A proline, whose ring offers a rigid, nonpolar surface to an approaching side chain, lay at the heart of the site studied here, at the start of a helix in a polymerase beta nucleotidyltransferase domain-containing protein from Actinomycetota.

Target sequence: MVAARHAPAPWHHLGVDLVARLREASHRELERSPVVLAYLFGSVATGRAREGSDVDVAVVLEPSLPPERYLKLSLELARRLSAASGVGGIEVVVLNDAPLPLRGRAVSERVVLFSRDEPFRVRFESRVLREFLDFQIHAAPMDLELLRATAEGRR

Starting minibinder sequence: MTDLEKFKETLPILKIAAERAGDDIGVEYVTLIQEELGDEPTDAQFKAAIRIIHNFHRVASPEDKRRLDRLAYRLDTLRAAARRRQ

Predicted starting complex, target first:
Amino acid sequence: MVAARHAPAPWHHLGVDLVARLREASHRELERSPVVLAYLFGSVATGRAREGSDVDVAVVLEPSLPPERYLKLSLELARRLSAASGVGGIEVVVLNDAPLPLRGRAVSERVVLFSRDEPFRVRFESRVLREFLDFQIHAAPMDLELLRATAEGRR
Amino acid sequence: MTDLEKFKETLPILKIAAERAGDDIGVEYVTLIQEELGDEPTDAQFKAAIRIIHNFHRVASPEDKRRLDRLAYRLDTLRAAARRRQ
Repeated sequence: MVAARHAPAPWHHLGVDLVARLREASHRELERSPVVLAYLFGSVATGRAREGSDVDVAVVLEPSLPPERYLKLSLELARRLSAASGVGGIEVVVLNDAPLPLRGRAVSERVVLFSRDEPFRVRFESRVLREFLDFQIHAAPMDLELLRATAEGRR
Repeated sequence: MTDLEKFKETLPILKIAAERAGDDIGVEYVTLIQEELGDEPTDAQFKAAIRIIHNFHRVASPEDKRRLDRLAYRLDTLRAAARRRQ
């Protein structure tokens, strides 16, 4: 993106592409981890970052990893990626058990940082996007009624 | 209904979700949001609300997961609208 080279985003002030640094760090740090996929998403990925924006990283973990380990691993991955890349403000979220809107947004906005299995990545992204589109068409218009029912104690 | 009122409606639901998930930090954070909420939720308040949904979603029943997807989508929509106003 030609326009992105001139953006006043703070992580560009060193003359090093943030995405390139994150990819290099991801290759080094994630190769021997349970991570299958890692994405940059959010405001940095879409070119909408403001001063103080987090650097949002989404990961898909091996299915055999028990969910009770997800939080500790996500915090550890955030620290390791930050140290290896020199990029601050990294937050890592696990997509395996994430709500569909988060999975949908992460995949829609993604810049691929790491992939252990490219055929799996293509199938995963296709599935998430199809599920998210179906959700947006059929389920999302009822959000106001759900919120009112829940707030009033109806289930 | 205003976007602020829609956000406020989610707070009792979020507190219940945090309680059911055993997310004591989440319960305290909802209380802080209730005490500190101004004319608009901050981006940090949106992030915290969504994180609480994420924590409970992990352990929720399939039916509750679908309800939580709807709540998460609502919050994402409100957050996006708030960002456009800033």

That proline was the target's P101, with a loop (D97 to P99) and helical residues such as R105 and F135 nearby. At each step, the incumbent (the best binder so far) was mutated and compared with the resulting variant. All structures and outcomes came from computation, and none was measured experimentally.

## Step 1: I13L, K47R and I53K

Binder I13, in helix 1, grazed target L147 and A151. In helix 3, K47 formed salt bridges with target D54 and E91, while I53 had no regular partner. With I13L, K47R and I53K together, the design was a far poorer predicted binder. It could not be placed reliably on the target, and no single mutation could be blamed.

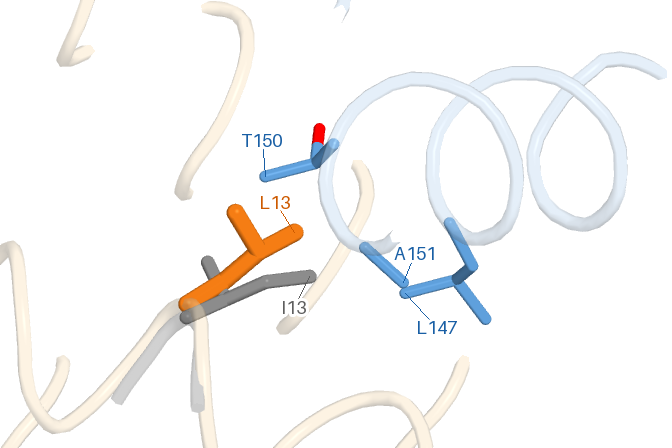
I13L overlaid on the earlier pose, with the old side chain in gray, the new in orange and target L147, T150 and A151 in blue. In every panel, a dashed line is a polar contact in that particular model; some don't hold up in repeat predictions, and the text doesn't count them.

## Step 2: H57F

H57F replaced a helix 3 histidine that rested against target P99. The variant came out far ahead in the prediction and became the incumbent. F57 covered target D97, A98 and P99, its larger, nonpolar ring probably suiting the alanine and proline better. Elsewhere, binder L14 reached target L147 as binder L71 left it, and binder D76 formed a salt bridge with target R105.

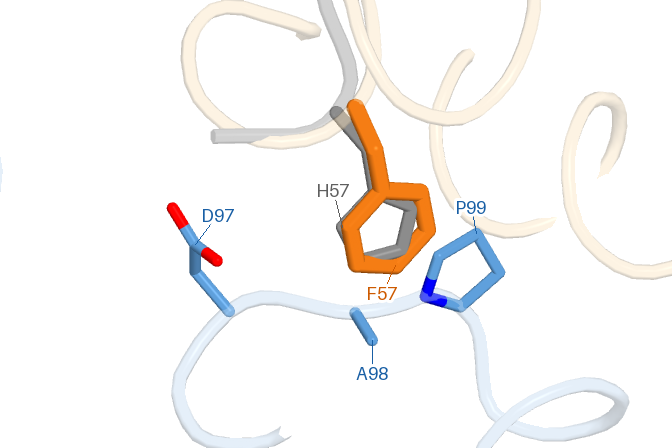
H57F beside target D97, A98 and P99.

## Step 3: D69F

Binder D69, in helix 4, hydrogen-bonded to the backbone of target L100 and lay against P101 and F135. D69F made a much poorer predicted binder, with no dependable binding mode. Phenylalanine cannot supply that hydrogen bond, and its bulk may also have crowded the site.

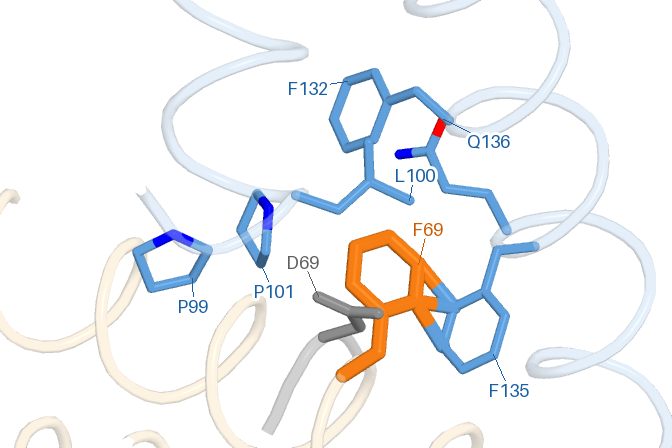
D69F with target P99, L100, P101, F132, F135 and Q136.

## Step 4: D23N

D23N removed the charge from a binder loop residue that made no lasting contact with the target. The variant came out about level in the prediction and was not adopted. N23 also stayed clear of the target, which probably explained the indifference.

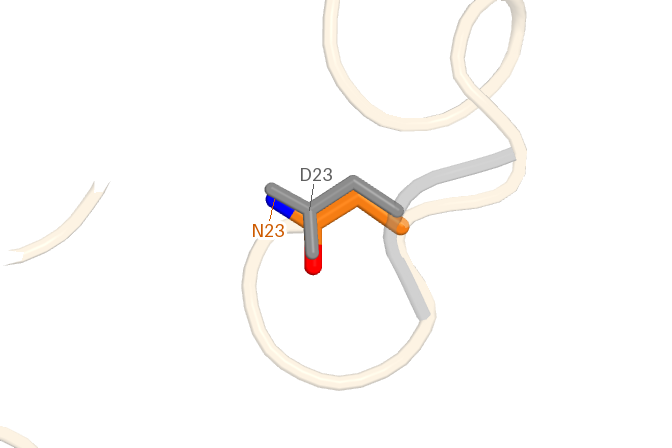
D23N, with no target residue near enough to draw.

## Step 5: E9D, R67F and R74K

Binder E9, in helix 1, brushed target L144 and R148. In helix 4, R67 had no consistent partner and R74 lightly touched target A140, P141 and M142. Combining E9D, R67F and R74K left the design far behind in the prediction. D9 lay off the target, F67 met target L147 and K74 met L144, while binder I13 lost target L147 and binder A72 lost P101. Other contacts formed, however, and the cause could not be isolated.

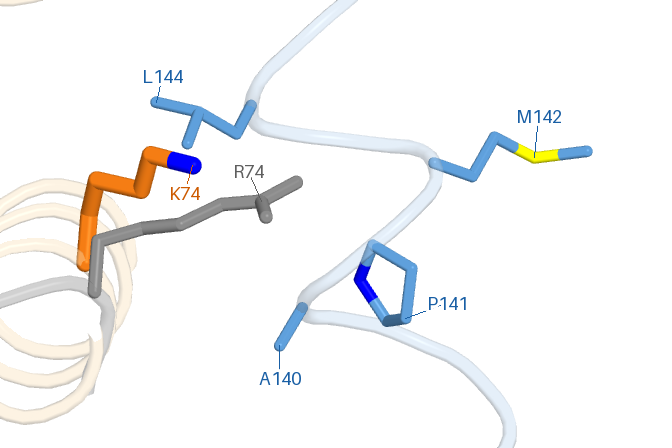
R74K near target A140, P141, M142 and L144.

## Step 6: E9I, R20M and R58K

E9I, R20M and R58K altered binder E9, at the edge of target L144 and R148; R20, also in helix 1, which skimmed target T150, A151 and G153; and R58, in helix 3, which lay against target D97. The result was a far poorer predicted binder. No trustworthy complex emerged, leaving each mutation's share unknown.

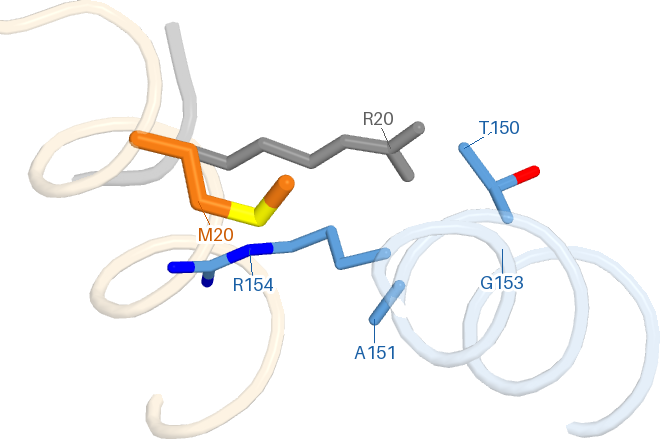
R20M overlaid on the earlier pose, by target T150, A151, G153 and R154.

## Step 7: R58A

R58A cut back the binder arginine lying against target D97. The variant was about as good a predicted binder as the incumbent, which was retained. A58 only grazed D97, suggesting that the long, positive side chain had contributed little despite its acidic neighbour.

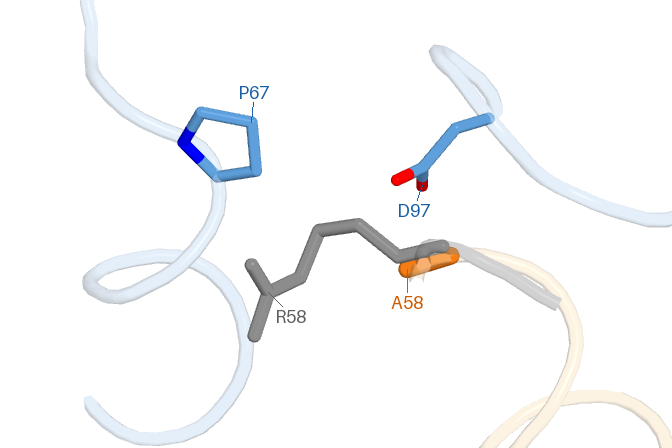
R58A with target P67 and D97.

## Step 8: R20W

R20W put a large aromatic ring where the binder's arginine had skimmed target T150, A151 and G153. In the prediction, it came out far behind. W20 leaned on target R154, and binder L14 lost target L147. The ring may have fitted this edge poorly, although the contacts did not clearly account for so large a loss.

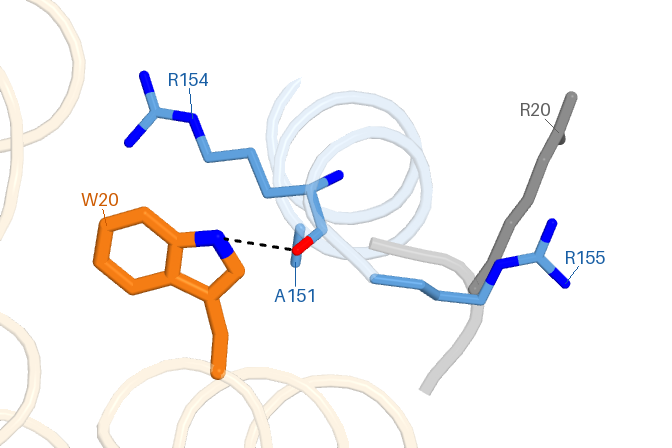
R20W by target A151, R154 and R155, with the old binder overlaid on the new pose.

## Step 9: E9M

E9M alone replaced the binder glutamate that brushed target L144 and R148. This gave a much poorer predicted binder, whose position on the target was uncertain. Such light contacts hardly explained the effect; an acidic group may have suited the surroundings of R148, or the binder's own helix, better than a nonpolar one.

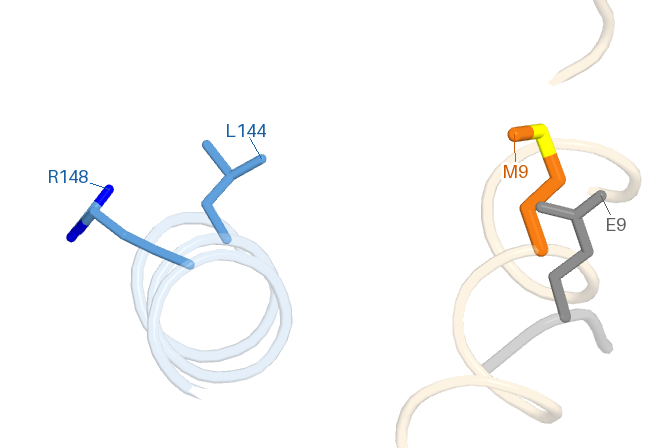
E9M near target L144 and R148.

## Step 10: A17V

Binder A17, in helix 1, had no persistent target contact. A17V came out neither ahead nor behind in the prediction and was set aside. V17 likewise found no partner. Binder I13, I16 and H54 gained contacts with target L144, E152 and D97, respectively, while binder L14 lost L147, apparently to little net effect.

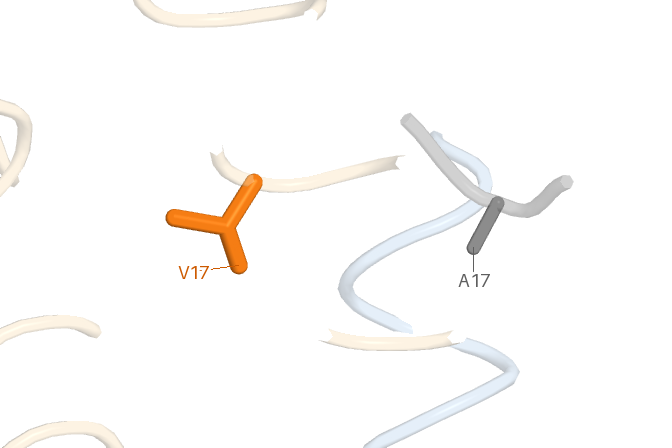
A17V, with the old binder overlaid on the new pose and no target residue in range.

## Step 11: E9L, L14M and R83Y

Binder E9 brushed target L144 and R148, L14 in the same helix sat against target L147, and R83 in helix 4 just reached target R50. E9L, L14M and R83Y together yielded a far poorer predicted binder. L9 and Y83 lay off the target, and M14 only grazed L147. The nonpolar residue at position 9 recalled E9M, but any of the mutations could have contributed.

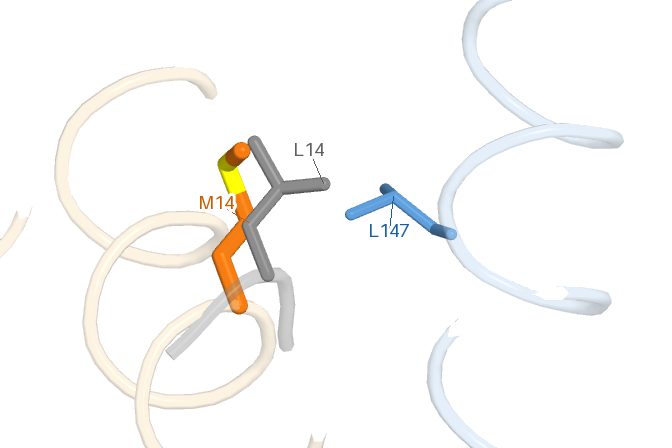
L14M beside target L147.

## Step 12: R20Y

R20Y substituted tyrosine for the binder arginine bordering target T150, A151 and G153. The design fell far behind in the prediction. Y20 found no stable partner, the binder shifted, and its L14 lost target L147. Together with R20W, this suggested that a flexible, charged side chain suited the position better than an aromatic ring.

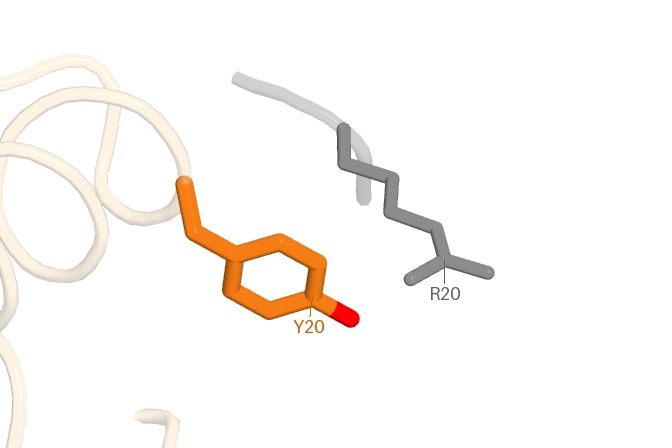
R20Y, with the old binder overlaid on the new pose and no target residue close by.

## Step 13: Y73S

Binder Y73, in helix 4, nestled among target P101, F132, F135, Q136 and A140 and hydrogen-bonded to Q136. Y73S was a far poorer predicted binder and lacked a credible docked position. Serine kept a hydroxyl but was presumably too short to reach Q136 or fill this largely hydrophobic pocket.

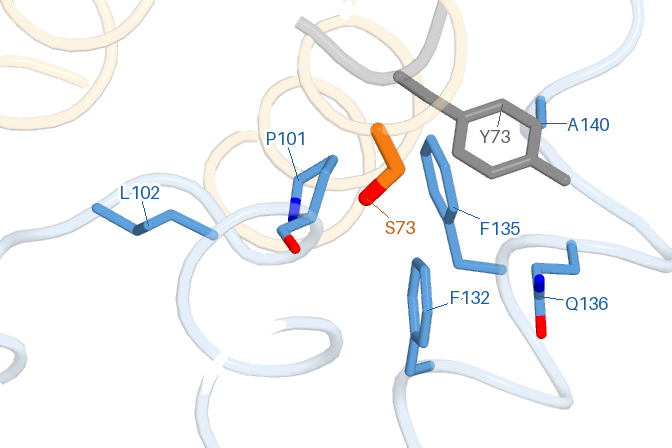
Y73S overlaid on the earlier pose, among target P101, L102, F132, F135, Q136 and A140.

## Step 14: D69M

D69M replaced the binder aspartate that bonded to the target's L100 backbone beside P101 and F135. It came out far behind in the prediction, without a reliable complex. Since flexible methionine fared like rigid phenylalanine, the missing polar group seemed a likely common cause.

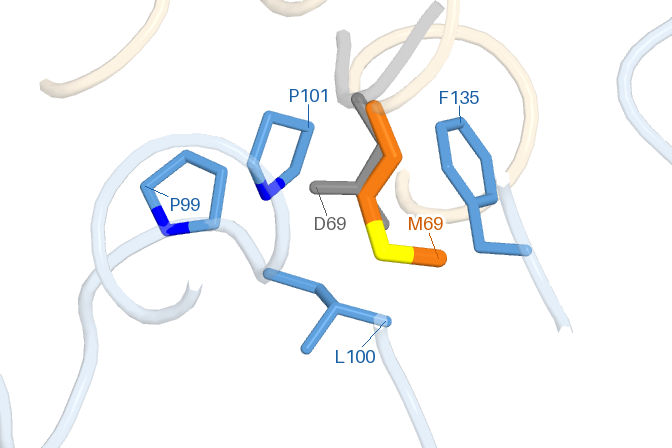
D69M with target P99, L100, P101 and F135.

## Step 15: E9D, A17S and R70I

E9D, A17S and R70I changed binder E9, which brushed target L144 and R148; A17, which had no regular partner; and R70, in helix 4, which rested on target F135. The variant was a better predicted binder, and all three mutations entered the incumbent. D9 and S17 stood off the target, and binder I13 lost target L147 and R148, but I70 met target F135, D143 and L144. Added hydrophobic packing was a plausible reason, although R70I was never tested alone.

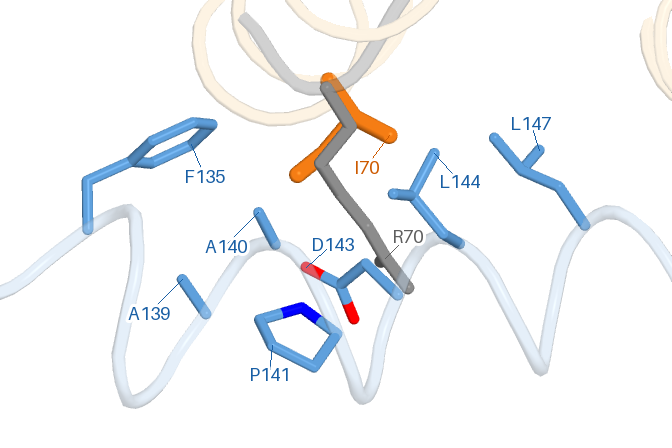
R70I near target F135, A139, A140, P141, D143, L144 and L147.

## Step 16: D76L

D76L replaced the helix 4 aspartate that formed a salt bridge with target R105. The variant came out ahead in the prediction and took over as incumbent. L76 lay against target P101 and R105, and binder A72 gained a contact with target P99. Covering the proline ring and the arginine's nonpolar stem was probably worth more than the ion pair.

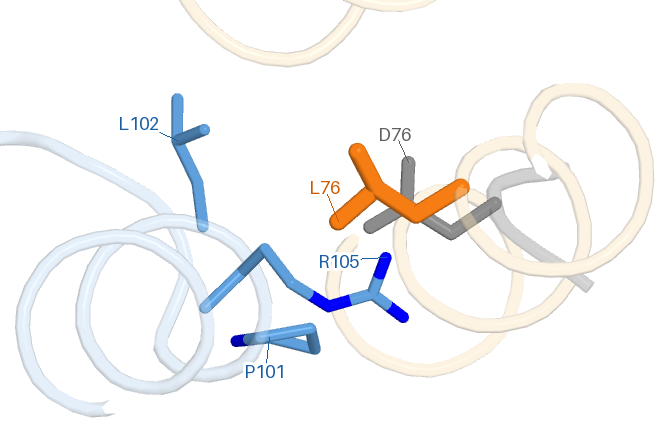
D76L beside target P101, L102 and R105.

## Step 17: D69N

D69N exchanged acid for amide at the binder position bonded to target L100 and flanked by P101 and F135. It finished roughly even in the prediction, so D69 stayed. N69 preserved both the backbone hydrogen bond and the packing, implying that a compact polar group mattered more than charge.

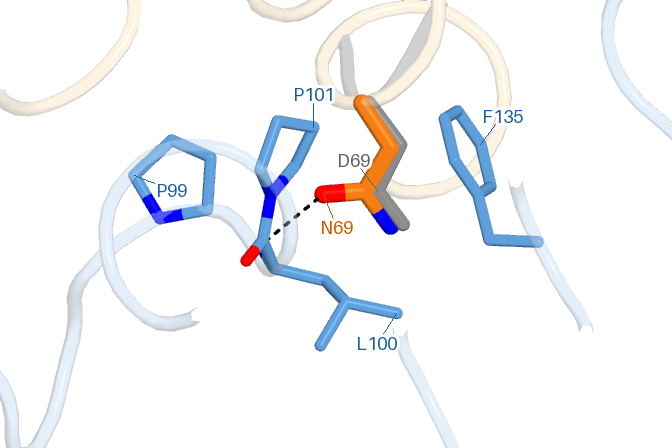
D69N with target P99, L100, P101 and F135.

## Step 18: H54T

Binder H54, in helix 3, hydrogen-bonded to the backbone of target V94 and D97 and to the D97 side chain, and lay against D97, A98, P99 and L102. H54T was an essentially equal predicted binder and was not kept. T54 retained only P99, but binder I13, S17 and I53 gained contacts with target R148, A151 and P99, respectively, which may have compensated.

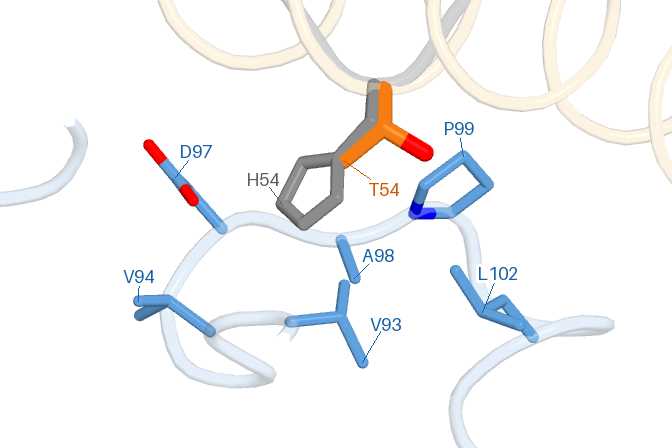
H54T with target V93, V94, D97, A98, P99 and L102.

## The final design and what the target wanted

The best design, from step 16, carried E9D, A17S, H57F, R70I and D76L. It was a far better predicted binder than the starting design, with a confidently modelled interface.

Final sequence: MTDLEKFKDTLPILKISAERAGDDIGVEYVTLIQEELGDEPTDAQFKAAIRIIHNFFRVASPEDKRRLDILAYRLLTLRAAARRRQ

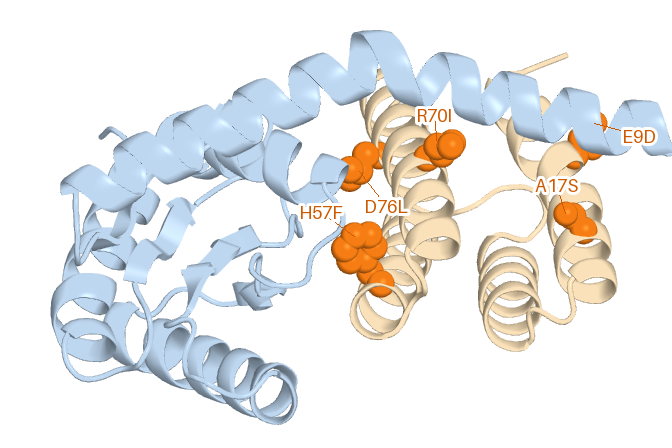
The final complex, with the target in pale blue, the binder in pale orange and the side chains changed from the start as orange spheres.

The predictions favored nonpolar cover around the target's prolines: binder F57 over A98 and P99, L76 against P101 and R105, and the large ring of Y73 in the pocket formed by P101, F132 and F135. Beside these, binder position 69 needed a compact hydrogen-bonding residue, aspartate or asparagine, for the backbone of target L100. Isoleucine at binder position 70 was favored only as part of a combination. Binder K47 formed salt bridges with target D54, D56 and E91, but its value was never isolated, while binder H54 and R58 could each be replaced at little predicted cost.

The predictions argued against shrinking Y73 to serine, against nonpolar residues at binder positions 69 and 9, and against aromatic rings at position 20, even though positions 9 and 20 had lain only at the fringe of the modelled interface.